Editing a minibinder against a TfoX C-terminal domain-containing protein

Target, a TfoX C-terminal domain-containing protein: MGTLAKLVNIGPTLEKQLEQVGITTPQELETVGSHEAWLRIKAIDPSACIMRLSALEGAIRGIRWHNLGTGAKAELSAFYHANKG

Starting binder: SEDERTRRNIRPSVRAIAWILRQLRKTKDPKKRRQWRKTILRAIIGILKLMIKDPSPKLAKFYRRVRRFIVRALKKLKQ

The two are predicted to dock like this:
Amino acid sequence: MGTLAKLVNIGPTLEKQLEQVGITTPQELETVGSHEAWLRIKAIDPSACIMRLSALEGAIRGIRWHNLGTGAKAELSAFYHANKG
Amino acid sequence: SEDERTRRNIRPSVRAIAWILRQLRKTKDPKKRRQWRKTILRAIIGILKLMIKDPSPKLAKFYRRVRRFIVRALKKLKQ
Repeated sequence: MGTLAKLVNIGPTLEKQLEQVGITTPQELETVGSHEAWLRIKAIDPSACIMRLSALEGAIRGIRWHNLGTGAKAELSAFYHANKG
Repeated sequence: SEDERTRRNIRPSVRAIAWILRQLRKTKDPKKRRQWRKTILRAIIGILKLMIKDPSPKLAKFYRRVRRFIVRALKKLKQ
């Protein structure tokens, strides 16, 4: 269990993936941002879904992903659909 | 603003592409290389779609820099 796993929304699987792509601390995750972090993870796991993207953004903000506001959800959705596949 | 949102959606993709390109230089595993090249190409398409959807003149300088980056990235993928 690492310091990333203490963040809301970050379970063992997501923590391991973040570490695999060079993100090991909450501060590093905040600096990289949810969009870049998610794209790095997609490079090693093509099945990365929008829930994982939302989990990353919520973790940065310190809130559960389902509590992200409508505007934030719309922005994440636009980014996800532009980059999925 | 819409311009700020567009920049916020594109910059992370540019940074991710740059990071993956650095990993390609380090990696000899053909399966990883194929997956990473595929991810880069899809991210490039995503950037192009955003630029087409928002042809704002206020973004013209930003889009020129992004296009130059994309050309350089594609050249590296052909190597």

All structures here, and all gains, losses and ties, are computed estimates rather than measurements.

Round 1. Arg42→Met edits helix 2 of the starting binder, our first baseline. The arginine rests against target Gly85, near the likewise positive target Lys42. Against the target, the Met42 form is predicted to perform far worse than the baseline. It has no reliable docked position. Removing a like-charge pairing would ordinarily help, so the contacts don't explain this result.

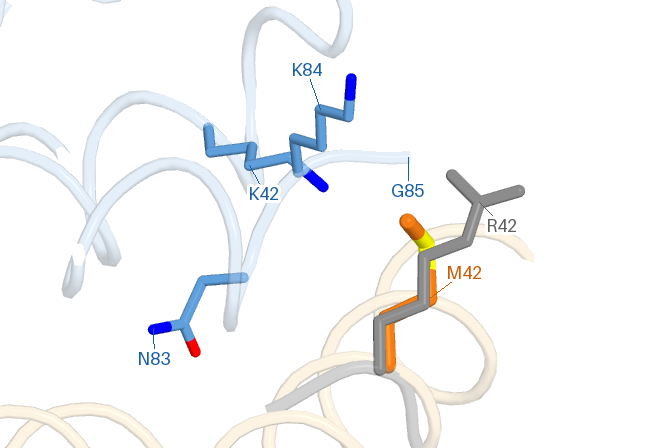
Arg42→Met overlaid on the baseline pose, with the old side chain gray, the new one orange, and target Lys42, Asn83, Lys84 and Gly85 blue. Only one of the repeated predictions is pictured each time, with dashes for its possible hydrogen bonds; the discussion ignores those that don't recur across predictions.

Round 2. Ala16→Glu replaces a small helix 1 residue that nestles against target Glu36 and Leu39. The predicted outcome for engagement is a large loss. No convincing complex forms, plausibly because glutamate needs more room than alanine and brings a negative charge next to target Glu36.

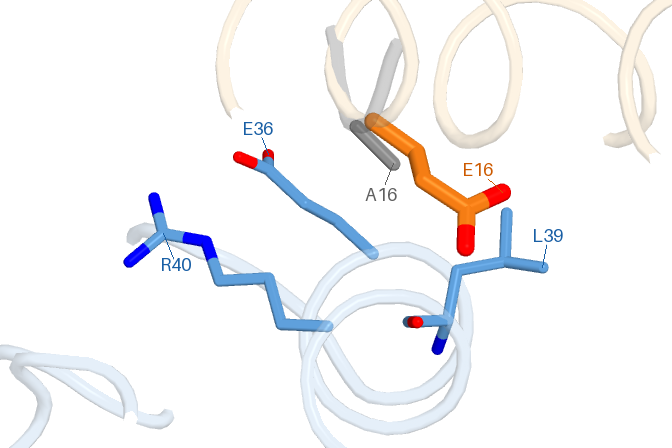
Ala16→Glu overlaid on the baseline pose, beside target Glu36, Leu39 and Arg40.

Round 3. Arg15→Tyr in helix 1 comes with Ala43→Leu in helix 2. The arginine lies against target Glu36 and forms a salt bridge with it, while the alanine grazes target Asn83. If the binder takes on both edits, its engagement will likely be about preserved, so the baseline stays. Tyr15 still leans on target Glu36, and Leu43 brushes target Leu39. The pose shifts: binder Pro12 gains target Phe79, binder Gln35 leaves target Pro46, and binder Trp36 loses its hydrogen bond to the backbone of target Ala43. Gains and losses may cancel.

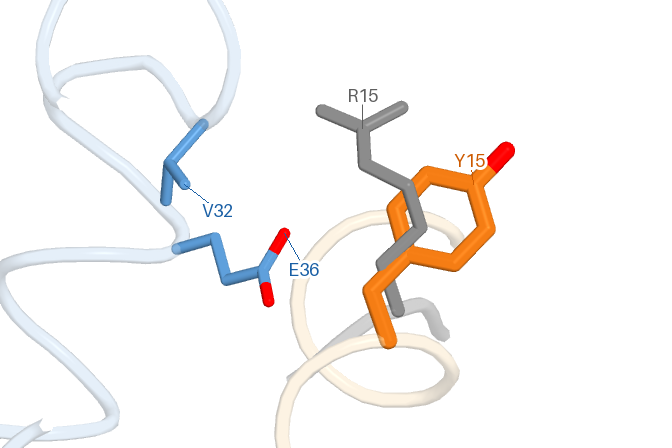
Arg15→Tyr with target Val32 and Glu36.

Round 4. The edits are Trp19→Thr and Ala43→Gln. The tryptophan, in helix 1, lies across target Val21 and Arg40, and the alanine just reaches target Asn83. This form is predicted to perform far worse than the baseline. It cannot be placed with confidence. Losing the broad indole surface is a reasonable explanation, though the glutamine may contribute.

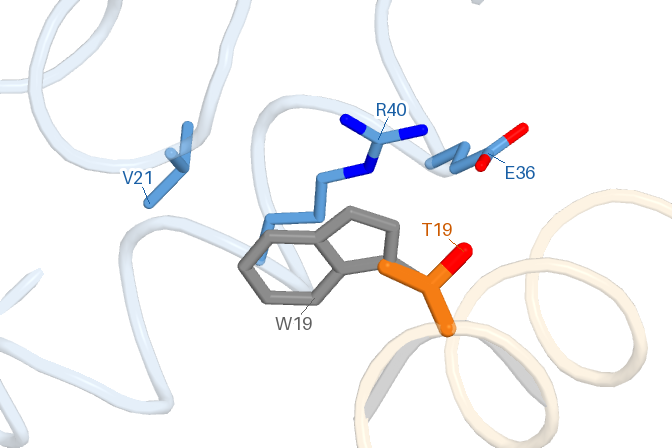
Trp19→Thr overlaid on the baseline pose, near target Val21, Glu36 and Arg40.

Round 5. Thr39→Arg and Arg42→Tyr alter neighbouring turns of helix 2. The threonine sits against target Ala43, and the arginine meets target Gly85 near target Lys42. The computed outcome is a large loss of engagement. No dependable pose emerges. A long arginine may not fit the threonine's space, but this variant also gives up binder Arg42, whose replacement alone is costly in round 1.

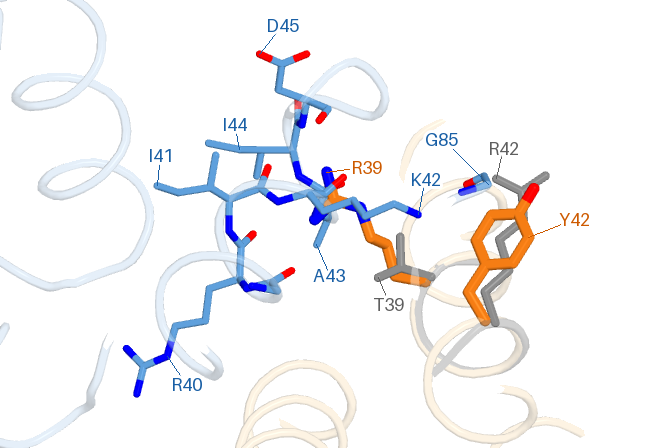
Thr39→Arg and Arg42→Tyr overlaid on the baseline pose, with target residues including Lys42, Ala43 and Gly85.

Round 6. Asn9→Met changes a helix 1 residue that only skims target His35 and Phe79. With this edit, engagement is expected to be greatly enhanced. Met9 settles against target Ala78 and Phe79, and its flexible, nonpolar chain probably covers this hydrophobic patch better than a short, polar amide can. The Met9 design becomes the baseline.

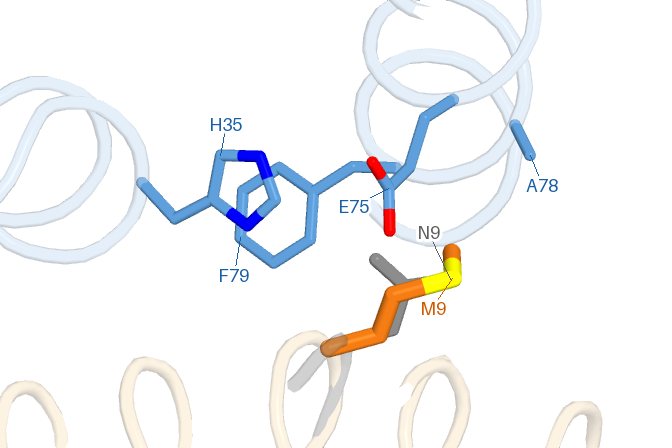
Asn9→Met with target His35, Glu75, Ala78 and Phe79.

Round 7. Ile20→Thr swaps out a helix 1 side chain that presses on target Ala43. Against the target, the Thr20 form is predicted to perform worse than the baseline. Threonine hardly reaches that alanine, and binder Gln35 loses its contact with target Pro46. The target's methyl group seems to need a larger, more hydrophobic partner.

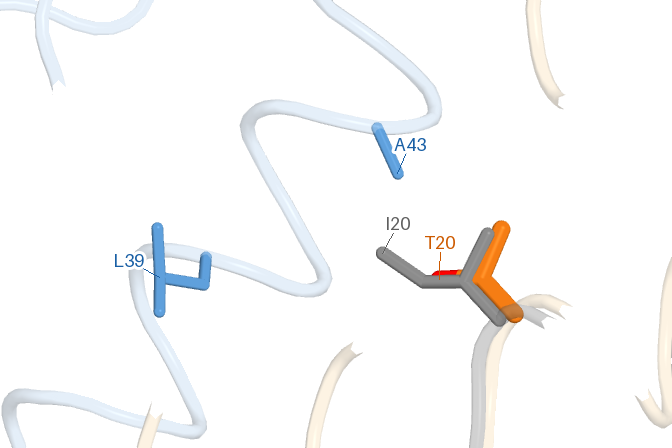
Ile20→Thr with target Leu39 and Ala43.

Round 8. Gly46→Met adds a side chain where helix 2 makes only glancing contact with target Ala82 and Asn83. The modelled outcome for engagement is a loss. Met46 does fit against target Ala82, so contacts alone don't account for it. Perhaps glycine allows a close approach that extra bulk hinders.

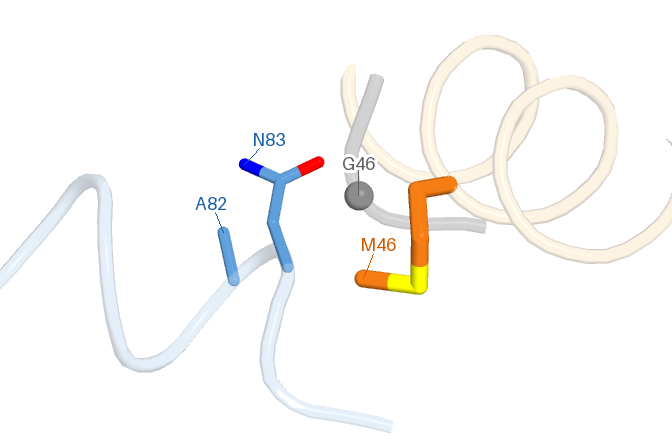
Gly46→Met with target Ala82 and Asn83.

Round 9. Arg15→Glu and Trp19→Tyr replace, respectively, the salt-bridge partner of target Glu36 and the ring covering target Val21 and Arg40. If the binder takes on both, its engagement is expected to be severely impaired. Its placement becomes uncertain. Charge reversal probably turns attraction to target Glu36 into repulsion, and the smaller ring may add to the cost.

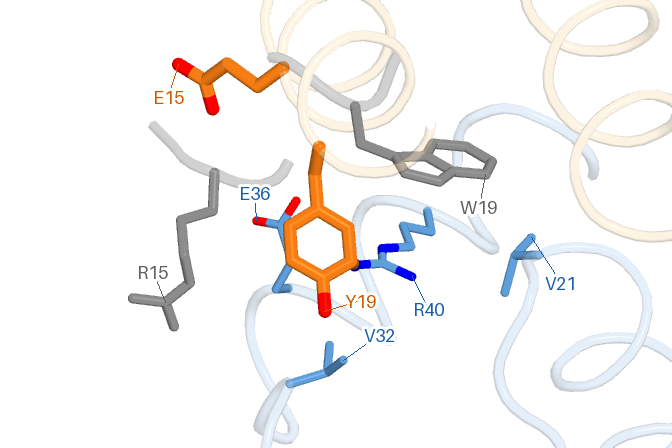
Trp19→Tyr and Arg15→Glu with target Val21, Val32, Glu36 and Arg40.

Round 10. Trp19→Tyr now comes alone, changing only the ring against target Val21 and Arg40. The Tyr19 form is predicted to perform worse than the baseline. It keeps both contacts and even adds a hydrogen bond to the backbone of target Val21, which suggests that tryptophan's larger surface is worth more than that bond. The drop is smaller than in round 9, pointing to an additional penalty from Glu15 there.

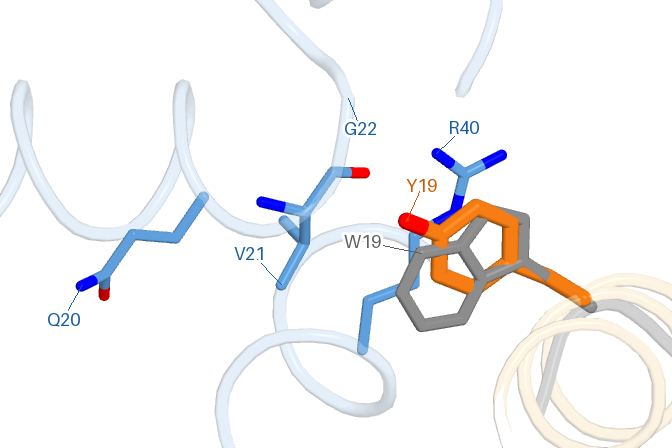
Trp19→Tyr with target Gln20, Val21, Gly22 and Arg40.

Round 11. Ala16→Glu is paired with Arg42→Asn. The alanine abuts target Glu36 and Leu39, while in this baseline the arginine only brushes target Lys42, Ala82, Asn83 and Gly85. The predicted outcome is a large loss of engagement. There is no trustworthy pose to inspect. Glu16 alone is very damaging in round 2, so this says little about Asn42.

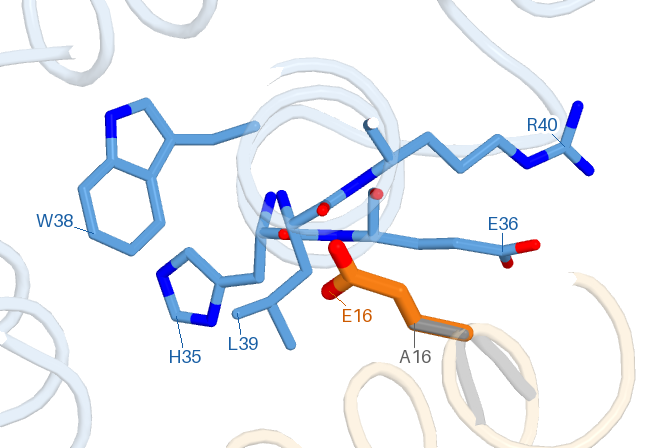
Ala16→Glu overlaid on the baseline pose, among target His35, Glu36, Trp38, Leu39 and Arg40.

Round 12. Gln35→Ile and Gly46→Phe both fall in helix 2, where the glutamine rests on target Pro46 and the glycine grazes target Ala82 and Asn83. With these edits, engagement is expected to be greatly impaired. Ile35 keeps the proline contact, and Phe46 meets target Phe79 and Ala82. However, binder Arg8 loses its salt bridge to target Glu75, binder Met9 leaves target Ala78, and binder Thr39 leaves target Ala43. Bulk at position 46 may disturb the fit, consistent with round 8, though Ile35 could share the blame.

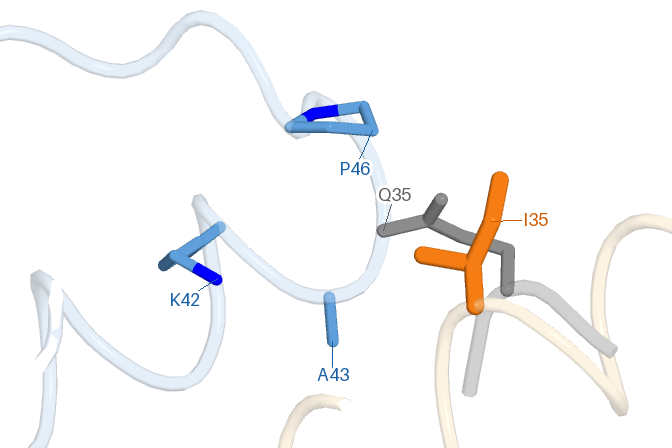
Gln35→Ile with target Lys42, Ala43 and Pro46.

Round 13. Arg5→Tyr and Trp19→Glu edit helix 1, where the arginine lightly touches target Glu75 and the tryptophan covers target Val21 and Arg40. Against the target, this form is predicted to perform far worse than the baseline. It docks differently, with Tyr5 hydrogen-bonding to the backbone of target Gly85 and Glu19 lying against target Val21 and Gly22. Losing the aromatic anchor may permit the rearrangement, but the edits aren't separated.

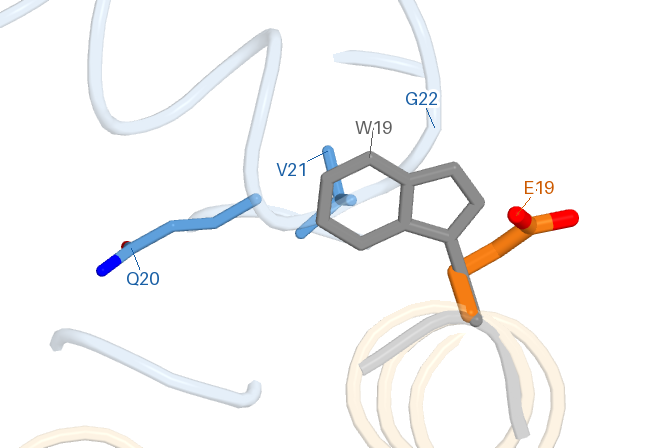
Trp19→Glu with target Gln20, Val21 and Gly22, the baseline binder overlaid on the variant's pose.

Round 14. Ala16→Arg puts a long, positive side chain where a methyl group meets target Glu36 and Leu39. The computed outcome for engagement is a large loss. The binder finds no well-defined position, despite the chance to pair with that glutamate. Since both charges fare badly here, size is the likelier shared problem.

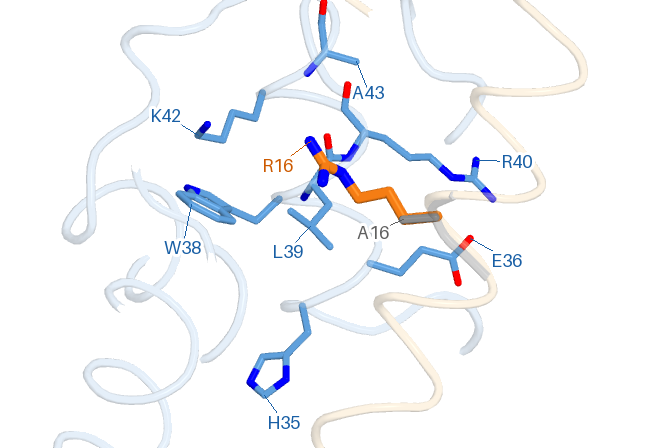
Ala16→Arg overlaid on the baseline pose, with target residues including Glu36, Leu39, Arg40 and Ala43.

Round 15. Arg8→Asn accompanies Ala16→Ile in helix 1. The arginine forms a salt bridge with target Glu75, and the alanine tucks against target Glu36 and Leu39. If the binder takes on this pair, its engagement is expected to be sharply impaired. Asn8 merely skims target His35, and Ile16 contacts target Leu39 and Arg40 in a shifted pose. Binder Pro12 trades target Glu36 for Phe79, binder Ile20 and Gln35 lose target Ala43 and Pro46, and binder Arg22 nears the similarly charged target Arg40. Crowding at position 16 and the missing salt bridge could both matter.

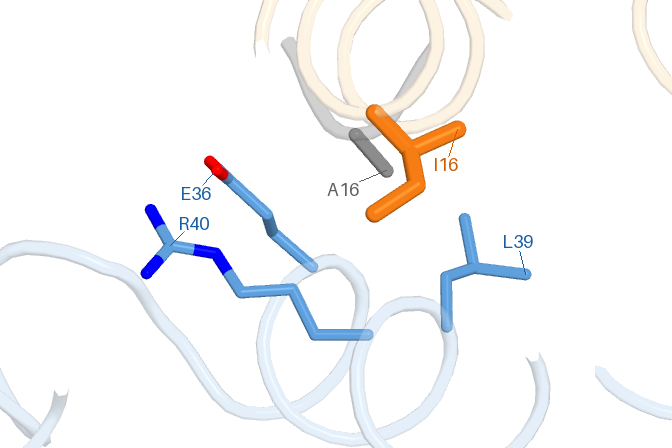
Ala16→Ile with target Glu36, Leu39 and Arg40.

Round 16. Ala16→Arg comes with Arg42→Lys. The alanine adjoins target Glu36 and Leu39, and the original arginine has faint contacts with target Lys42, Ala82, Asn83 and Gly85. This form is predicted to perform far worse than the baseline. It yields no credible docking. Arg16 suffices for that in round 14, so whether lysine can serve at position 42 remains open.

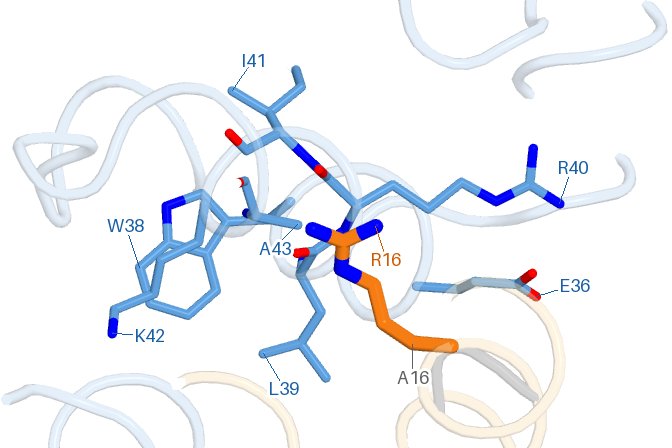
Ala16→Arg overlaid on the baseline pose, with target residues including Glu36, Trp38, Leu39 and Lys42.

Round 17. Arg15→Asn replaces the salt-bridge partner of target Glu36, and Ala43→Val enlarges the binder residue that grazes target Asn83. The predicted outcome for engagement is an improvement. Asn15 stays against target Glu36 without the salt bridge, while Val43 now sits against target Leu39. That hydrophobic contact is a plausible source of the gain, although neither edit is tested alone. Both enter the baseline.

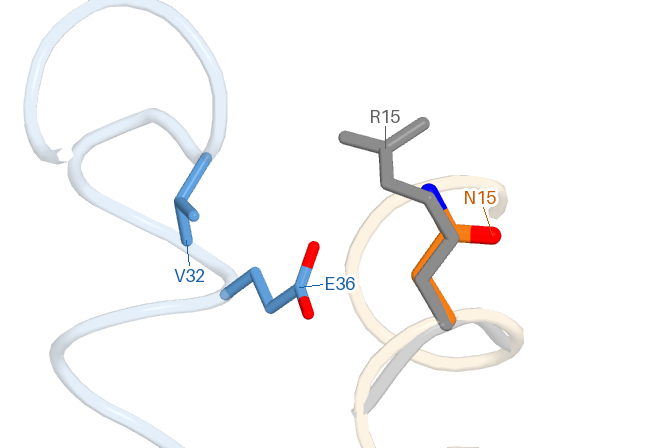
Arg15→Asn with target Val32 and Glu36.

Round 18. Asn15→Asp is combined with Lys49→His. The asparagine leans on target Glu36, and the lysine, in helix 2, just reaches target Ala82. With both edits, engagement is expected to be greatly impaired. Asp15 sets a negative charge beside target Glu36, His49 has no lasting target contact, and binder Ile20 loses target Ala43. Repulsion is a likely cause, echoing Glu15 in round 9, though the histidine may contribute.

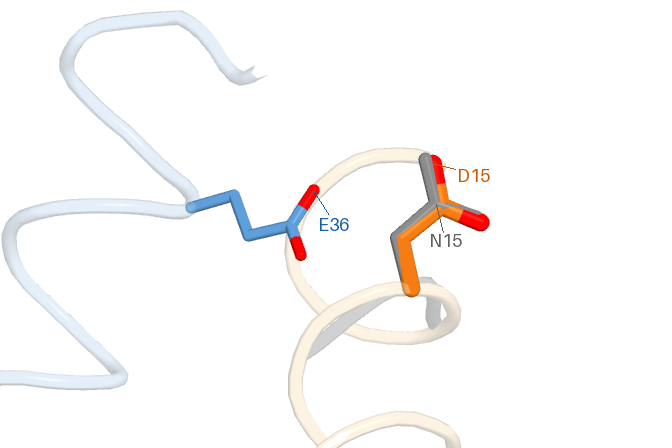
Asn15→Asp with target Glu36.

Round 19. Pro12→Gly and Asn15→Arg change adjacent turns of helix 1. The proline lies against target His35 and Glu36, and the asparagine against that same glutamate. Against the target, this form is predicted to perform better than the baseline. Gly12 only brushes target His35, Glu36 and Leu39. Arg15 rests on target Glu36, restores the salt bridge and hydrogen-bonds to the backbone of target Thr31. Binder Met9 gains packing with target His35 and Glu75, as does binder Ala16 with target Glu36. Removing the proline ring may let the helix settle while arginine adds polar contacts, but their shares are unknown. Both edits are kept.

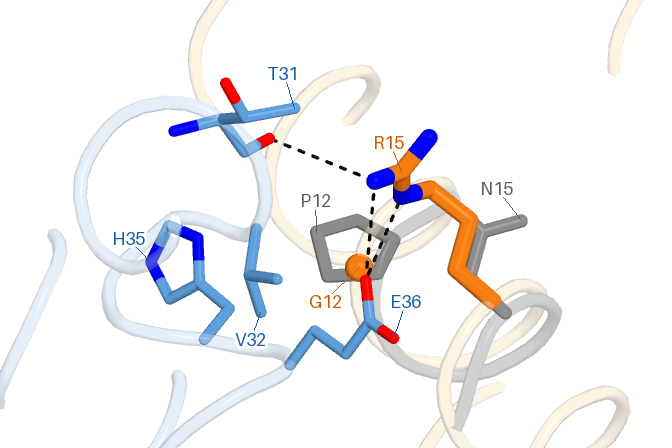
Pro12→Gly and Asn15→Arg with target Thr31, Val32, His35 and Glu36.

The best design overall comes from round 19: SEDERTRRMIRGSVRAIAWILRQLRKTKDPKKRRQWRKTILRVIIGILKLMIKDPSPKLAKFYRRVRRFIVRALKKLKQ

It differs from the start by Asn9→Met, Pro12→Gly and Ala43→Val, with position 15 back at arginine. It is predicted to engage the target far better than the starting binder, through a confidently modelled interface.

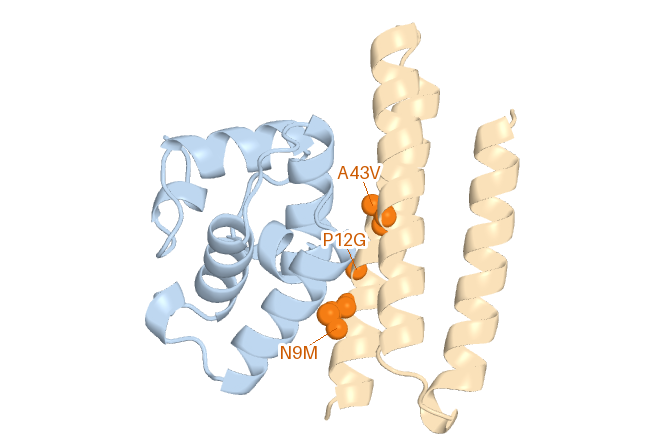
The whole final complex, with the target pale blue, the binder pale orange and the side chains that differ from the start as orange spheres.

So what does this target want? Along binder helix 1, the predictions favor a flexible hydrophobic residue at position 9, against target Phe79 and His35. Methionine there is the one gain traced to a single edit. They also favor small alanine at 16 beside target Glu36 and Leu39, tryptophan at 19 over target Val21 and Arg40, and nonpolar isoleucine at 20 on target Ala43. Binder Arg8 and Arg15 pair with target Glu75 and Glu36, although neutral residues at 15 are tolerated alongside a larger hydrophobic residue at binder position 43. Glycine at 12 does well together with Arg15.

On helix 2, the favored design sets Val43 against target Leu39, Trp36 against target Ala43 and Ile44, Thr39 against target Ala43, and Lys49 and Leu50 against target Ala82. It keeps binder Gly46, as well as binder Arg42, which appears to matter more than its contacts suggest.

The predictions argue against acidic residues at binder position 15, added bulk at 16 or 46, and smaller or more polar side chains at 19 or 20, even when the replacement offers a new contact or hydrogen bond.